How can a binder grip an exposed aromatic ring surrounded by charges of both signs? This site on L-fucose mutarotase poses that problem: one helix displays a phenylalanine and a tyrosine among arginines and acidic residues. The binder is a three-helix miniprotein of 63 residues.

Target sequence: MLLTELLHPGILEALAGSGHGARVLLADGHYPASTATGEWARTVHLNLRPGVLDVTTVLDVLLRAIPVESAQVMVPPEGEPEPPAIAEYRARLAPAPVETLGRFEFYDAARSSDLALAIVTADIRTYANLLLTIGVRAEGTLTPR

Starting binder: DLFDENEDEFYAGARRIRRIKDPAKKKELSREFNALVSRLERNRKGEKAREAMAELDEVMKKV

Co-folded model of the target and the binder:
């Protein structure tokens, strides 16, 4: 077992082959991953049973492995309360900007050729989908003091 | 129903709105678009559905 937080071989492979501006979808259990993902994206299924592994847990692990420069979330129409999952993402991603998208705007963004990886979870929360854009690694991280 | 029959139009509309360069125009039209798609999903048939589609077509003319 590696000493790193991220161990999943498929996720590691996809991220190692990715770079600045590549996108990573973290899909909740409701997301239509078979039709609303990029043609070139690798899809990884973590959806063993409802609620066992949520998007927030996957996000915590990914943030140990990749720099994130921005994110997008799916929101319900105006007049509905903000989904609780989004506050969790904003807290973890600050100061990276988080843009809100309607359902078909999110689907269109996730179908981009920039999507490198789709991680399908069994998160039971509605509107828990998260789209990350990989940033640039900080200089000097190769020789920490 | 009209919601399922127009899924390709929702994708095309969303893409056109995301390409808008003026942030204020983009935000306004995105809000109108998403509200109408949601209204059509709740009322997929009949006069209410046709009204929602007609209003959506008017929003897309502004894009």
């Amino acid at each position: 077992m590696l000493l790193t937080e991220l161990l999943h071989p498929g996720i590691l492979e996809a991220l190692a082959g990715s770079g600045h501006g590549a996108r990573v979808l973290l899909a909740d259990g409701h997301y239509p991953a078979s039709t609303a993902t990029g043609e070139w994206a690798r899809t990884v299924h973590l959806n063993l049973r409802p609620g066992v592994l949520d998007v927030t847990t996957v996000l915590d692990v990914l943030l140990r492995a990749i720099p994130v420069e921005s994110a997008q979330v799916m929101v319900p129409p105006e007049g509905e309360p903000e989904p609780p999952a989004i506050a969790e993402y904003r807290a973890r991603l600050a100061p990276a900007p988080v843009e809100t998208l309607g359902r078909f705007e999110f689907y269109d963004a996730a179908r981009s050729s920039d999507l490198a990886l789709a991680i399908v979870t069994a998160d039971i929360r509605t509107y828990a989908n998260l789209l990350l854009t990989i940033g640039v690694r900080a200089e000097g991280t190769l020789t920490p003091r | 129903d009209l919601f399922d029959e127009n899924e390709d139009e929702f994708y095309a509309g969303a893409r056109r709105i995301r390409r808008i360069k003026d942030p204020a125009k983009k935000k306004e039209l995105s809000r109108e678009f998403n509200a109408l798609v949601s209204r059509l999903e709740r009322n997929r048939k009949g006069e209410k559905a046709r009204e929602a589609m007609a209003e959506l077509d008017e929003v897309m003319k502004k894009v």

At the outset, binder F3, E7, F10, Y11, A14 and V37 surround target F104, while polar side chains meet target R103, E105 and D108. Every structure here is predicted, and every outcome rests on a computed assessment of the interface rather than a measurement. All substitutions are in the binder.

## Round 1: E41→D

Binder E41, on helix 2, forms a salt bridge with target R103. Is E41→D a gain or a loss for binding, in your view?

Result: A predicted gain, and it becomes the running best. D41 keeps the bridge, perhaps holding it with less flexibility. Binder R18 also loses an unfavorable approach to target R23, which may contribute.

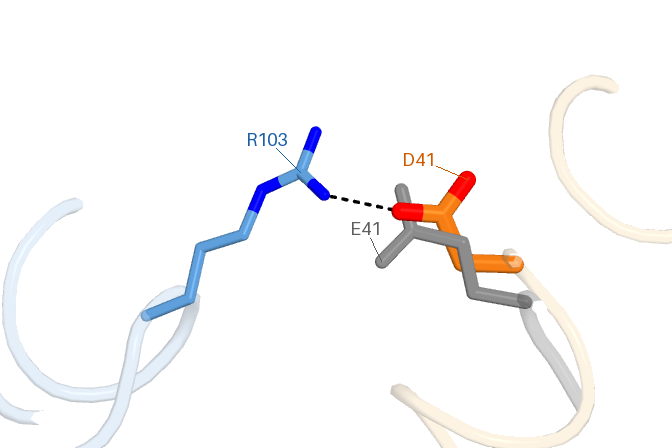
E41→D beside target R103, with the old side chain gray, the new one orange and target residues blue. Here and below, any dashes link polar atoms that lie close in one sampled model; the discussion ignores those that don't recur across predictions.

## Round 2: S30→R + K45→T

Binder S30, on helix 2, hydrogen-bonds to target E105, while loop residue K45 has no lasting target contact. Does S30→R + K45→T strengthen binding?

Result: Yes, predicted binding strengthens, and both substitutions carry forward. R30 lies against target E105 and forms a salt bridge with it. That charge pairing is a plausible cause, though this round cannot separate the two changes.

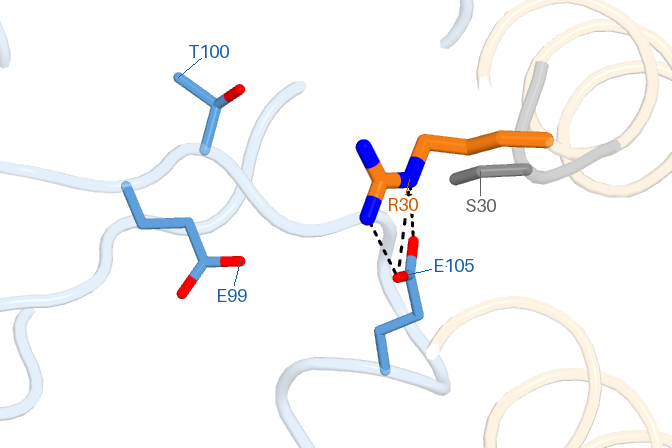
S30→R with target E99, T100 and E105.

## Round 3: S38→A + R42→K

On binder helix 2, S38 grazes target P77 and R42 has no regular partner on the target. How does S38→A + R42→K bind compared with the running best?

Result: About equally in the model, so neither is kept. A38 still grazes P77 and K42 remains unengaged, suggesting that these side chains contribute little.

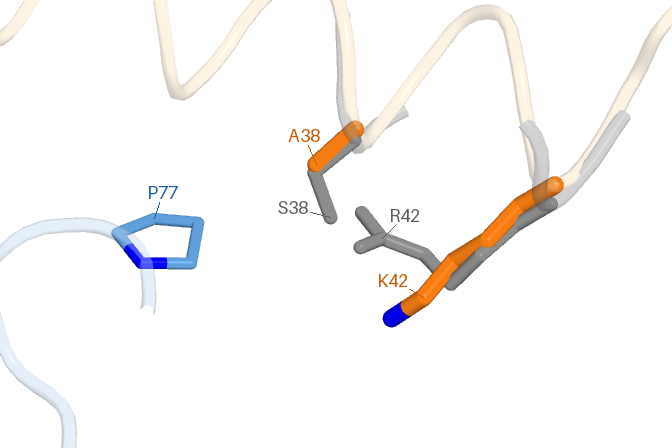
S38→A + R42→K with target P77.

## Round 4: I17→L

Binder I17, on helix 1, only brushes target E105. Would you call I17→L a gain or a loss?

Result: Seemingly neither; the prediction is a wash, and I17 stays. Leucine, a hydrophobic side chain of the same size, brushes E105 just as lightly.

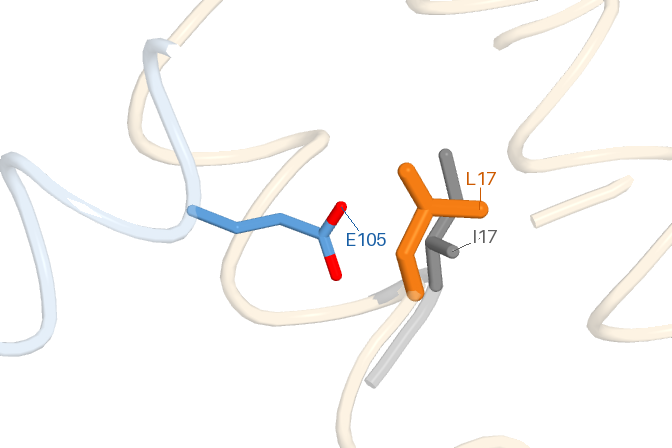
I17→L near target E105.

## Round 5: A14→K + N34→E

Binder A14, on helix 1, rests against target F104 and E105. Binder N34, on helix 2, skims target P77, G102, R103 and E105. Does A14→K + N34→E tighten binding?

Result: No, predicted binding is far weaker, and the pair is dropped. The variant cannot be placed reliably. Lysine may be too large for alanine's space, and glutamate may repel target E105; either could be responsible.

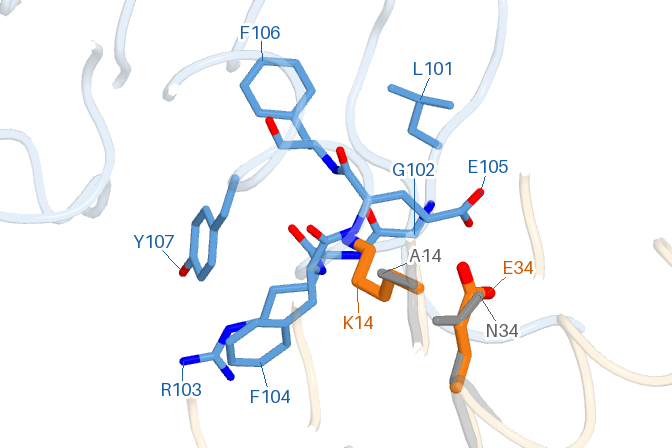
A14→K + N34→E laid onto the earlier design's pose, with target residues L101 through Y107.

## Round 6: Y11→M + R30→A

Binder Y11, on helix 1, contacts target F104, Y107, D108 and R111, hydrogen-bonding to the last. Binder R30 pairs with target E105. How does Y11→M + R30→A compare with the running best?

Result: It is predicted to bind far more weakly and is discarded. M11 reaches the same residues without the hydrogen bond, and A30 hardly reaches E105. Losing the aromatic side chain, the salt bridge or both could explain the drop.

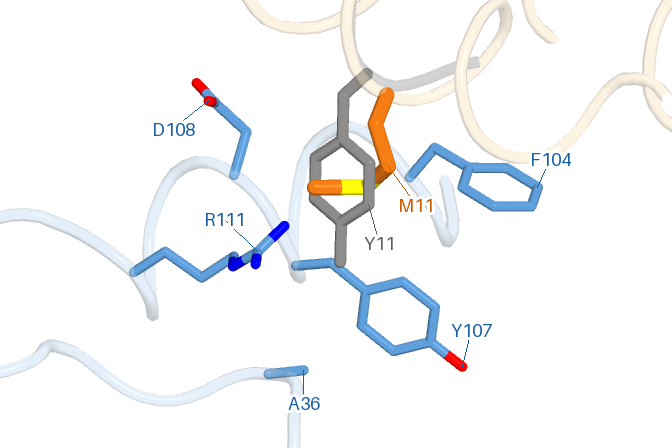
Y11→M among target F104, Y107, D108 and R111.

## Round 7: I17→L + A52→L

Binder I17 brushes target E105, and A52, on binder helix 3, makes no consistent target contact. Is I17→L + A52→L a gain or a loss?

Result: A computed gain, and both join the running best. Neither leucine holds the target, but binder F3 now meets target R103, binder R18 bridges to target D108, and binder R30 hydrogen-bonds to the backbone of target T100, while some other contacts lapse. Since I17→L alone was neutral, L52 seems to be needed, possibly to adjust how the helices pack.

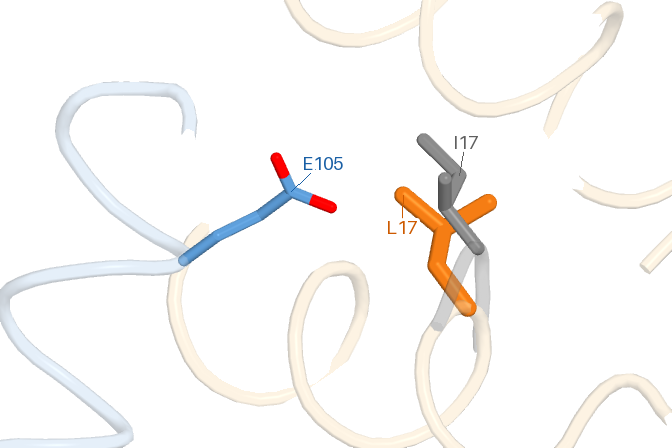
I17→L with target E105.

## Round 8: E7→L

Binder E7, on helix 1, lies against target F104. Does E7→L improve binding?

Result: No, modelled binding weakens, so E7 stays. L7 also lies against F104, and the contacts do not explain the loss. This position may be partly exposed to water, where a polar tip would suit it better.

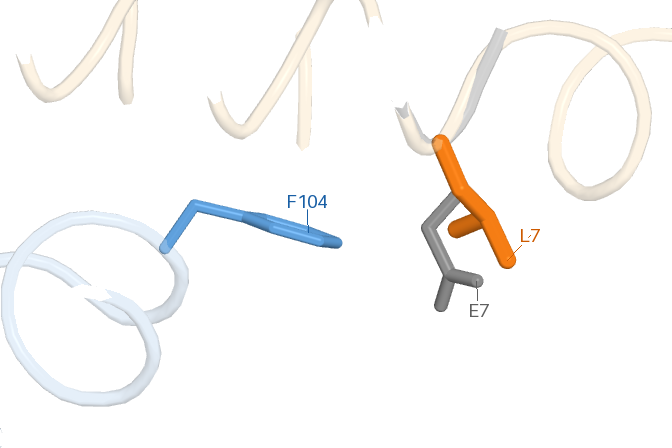
E7→L beside target F104.

## Round 9: R30→I + D41→Y

Binder R30 engages target E105 and the T100 backbone, while binder D41 pairs with target R103. How does R30→I + D41→Y measure up to the running best?

Result: It is expected to bind far more weakly and is set aside. No dependable arrangement of the complex emerges. Both substitutions remove a salt-bridging charge, a likely cost that cannot be divided between them.

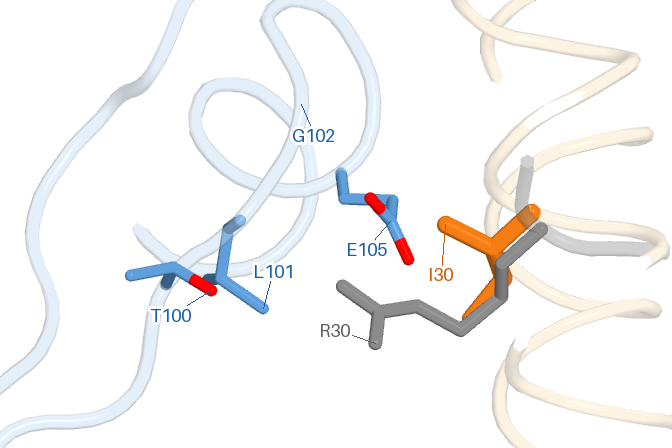
R30→I with target T100, L101, G102 and E105.

## Round 10: Y11→M + R30→Y

Binder Y11 spans target F104, Y107, D108 and R111, and binder R30 holds target T100 and E105. Do you expect a gain or a loss from Y11→M + R30→Y?

Result: A large predicted loss, with the binder's placement uncertain, so neither is kept. Tyrosine offers bulk at position 30 but no positive charge. Y11→M again comes with a second change, so its own cost is unknown.

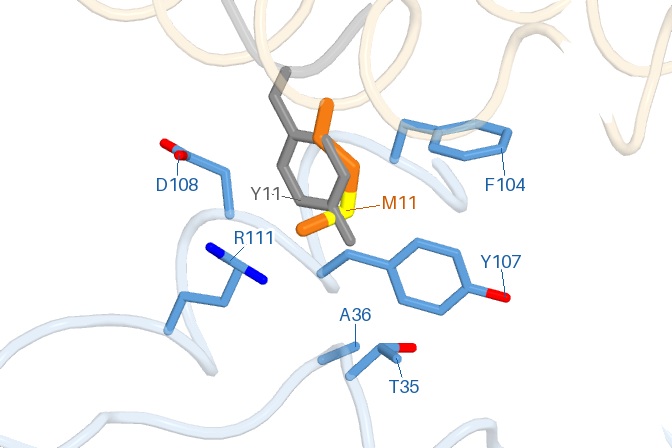
Y11→M with target F104, Y107, D108 and R111.

## Round 11: E7→R

Binder E7 flanks target F104. Does reversing its charge with E7→R strengthen binding?

Result: No, predicted binding stays about the same, and E7 remains. R7 keeps the F104 contact, despite approaching the like charge of target R103. Together with round 8, this suggests that a long side chain with a polar end matters more here than the sign of its charge.

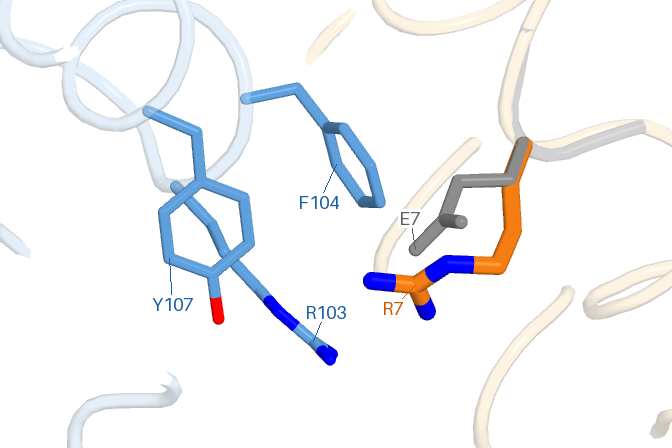
E7→R with target R103, F104 and Y107.

## Round 12: L17→I

Binder L17 has no persistent contact with the target. How does the reversion L17→I bind relative to the running best?

Result: More weakly, by prediction, so L17 stays. I17 makes no lasting contact either, but the bridge from binder R18 to target D108 and the bond from binder R30 to target T100 disappear. With L52 present, L17 evidently helps, perhaps because the two leucines together position the interface helices.

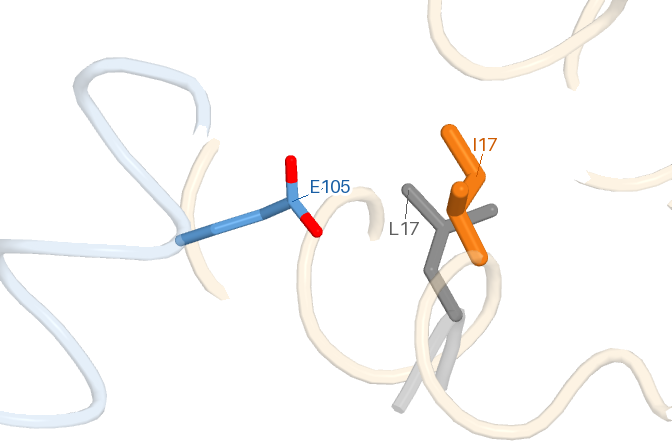
L17→I with target E105.

## Round 13: F3→E

Binder F3, early in helix 1, leans on target R103 and F104. Would you judge F3→E a gain or a loss?

Result: A large computed loss, and F3 is retained. Glutamate could in principle pair with R103, but E3 finds no stable partner on the target. Nonpolar packing appears to be what this position supplies.

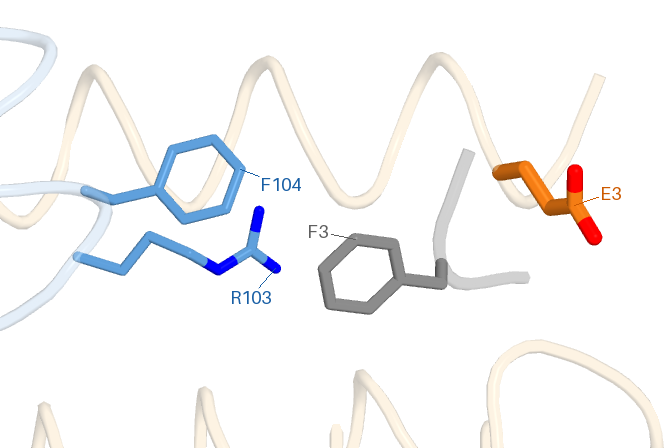
F3→E beside target R103 and F104.

## Round 14: F3→L + R15→E

On binder helix 1, F3 covers target R103 and F104, and R15 forms a salt bridge with target D108. Does F3→L + R15→E make binding stronger?

Result: No, it is predicted to be weaker, and the pair is dropped. L3 keeps F104 but loses R103, while E15 loses the bridge and scarcely meets D108. Either may hurt, though the milder loss than with F3→E suggests that leucine partly replaces the ring.

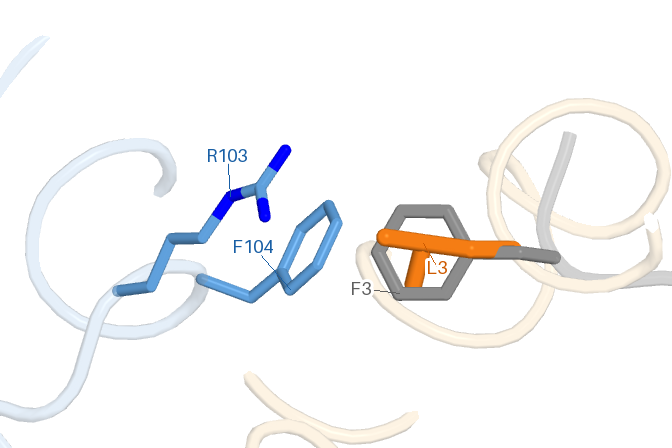
F3→L beside target R103 and F104.

## Round 15: R30→E

Binder R30 bridges to target E105 and donates a hydrogen bond to the target's T100 backbone. How does R30→E compare with the running best?

Result: Its modelled binding is far weaker, so R30 stays. E30 still touches E105, but now sets acid against acid, and the backbone bond is gone. This lone substitution is the clearest sign that charge matters at position 30.

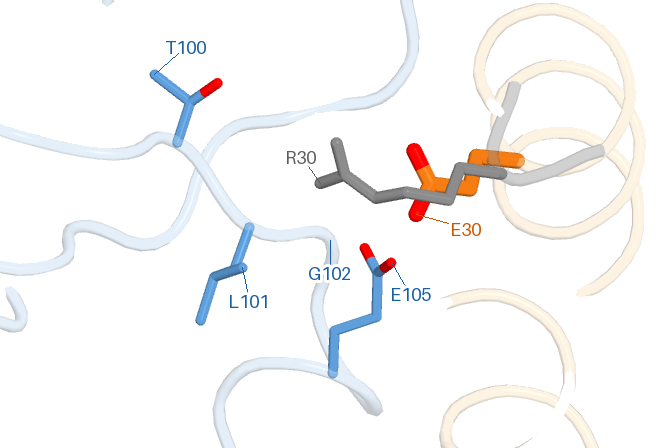
R30→E with target T100, L101, G102 and E105.

## Round 16: Y11→R + R18→K

Binder Y11 sits against target F104, Y107, D108 and R111, and R18, on the same binder helix, pairs with D108. Is Y11→R + R18→K a gain or a loss, would you say?

Result: A large predicted loss, and neither carries forward. K18 preserves its bridge, whereas R11 loses Y107 and D108 and brings positive charge near target R111. Binder R15 also loses its bridge to D108. Position 11 is the likelier cause, although it is not isolated.

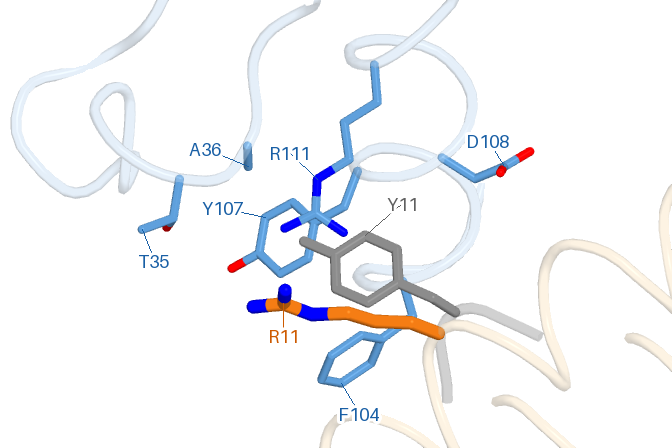
Y11→R among target F104, Y107, D108 and R111.

## Round 17: E5→R + L17→I

Neither E5 nor L17, both on binder helix 1, is in regular contact with the target. Does E5→R + L17→I strengthen binding?

Result: No, computed binding weakens, and the running best stands. Neither new side chain engages the target, so direct contacts offer no explanation. L17→I alone was also a loss and could account for this one.

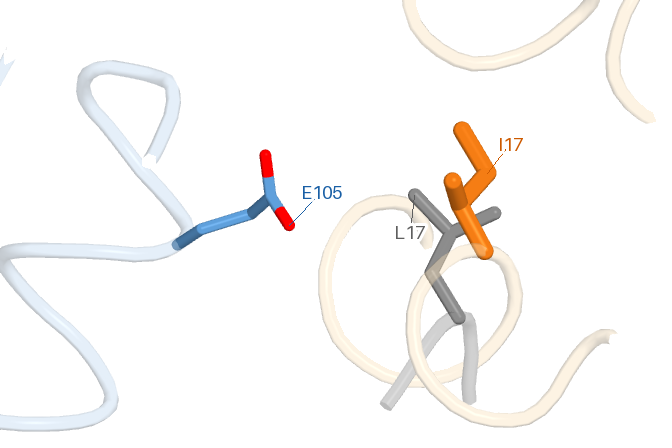
L17→I shown with target E105.

## Round 18: N34→K

Binder N34 hydrogen-bonds to target E105. How would you expect N34→K to bind compared with the running best?

Result: Far more weakly in the prediction, so N34 is kept. The model settles on no trustworthy placement. Lysine might complement E105, but it may be too long for this space or too near target R103. A need for a compact side chain would also fit round 5.

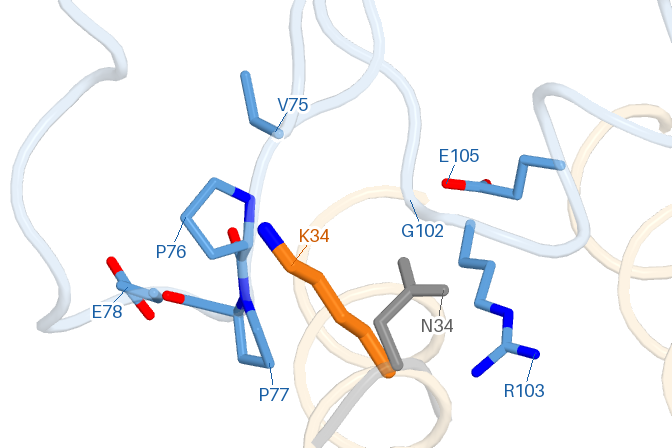
N34→K laid onto the earlier design's pose, with target P77, E78, G102, R103 and E105.

## What this target wants

The overall best is the round 7 design, carrying L17, R30, D41, T45 and L52 as its substituted residues. It is predicted to bind far better than the start, with a confidently modelled interface.

Final binder: DLFDENEDEFYAGARRLRRIKDPAKKKELRREFNALVSRLDRNRTGEKARELMAELDEVMKKV

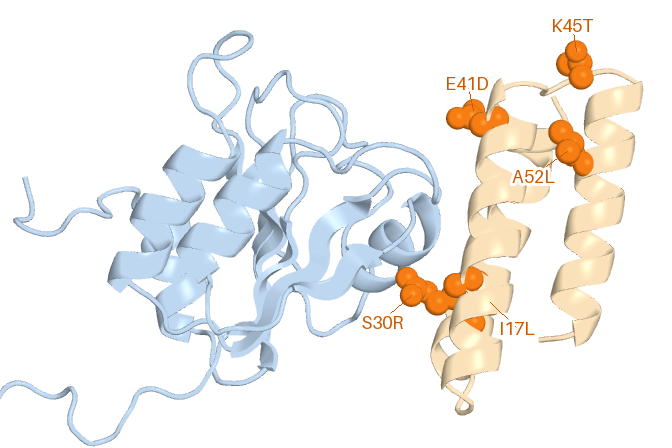
The final complex, with the target pale blue, the binder pale orange and side chains that differ from the start as orange spheres.

The predictions favor a largely nonpolar cradle for target F104, made by binder F3, F10, Y11 and V37, although F10 and V37 were never varied. Phenylalanine fares best at position 3. Tyrosine is favored at 11, where it also reaches target Y107, D108 and R111, though that evidence comes from paired substitutions. At neighboring position 7, glutamate or arginine does better than leucine.

Around the cradle, they favor matched charges: binder R30 for target E105, binder D41 for target R103, and binder R15 and R18 for target D108. Compact residues appear to suit binder positions 14 and 34, alanine for packing and asparagine for a hydrogen bond to target E105. Binder L17 and L52 seem to help together without holding the target directly.

The changes to avoid, by these predictions, are an acid at binder position 3 or 30, lysine at 34, and isoleucine at 17 once L52 is present. Less certainly, they also disfavor a positive charge at 11 or 14 and an acid at 15.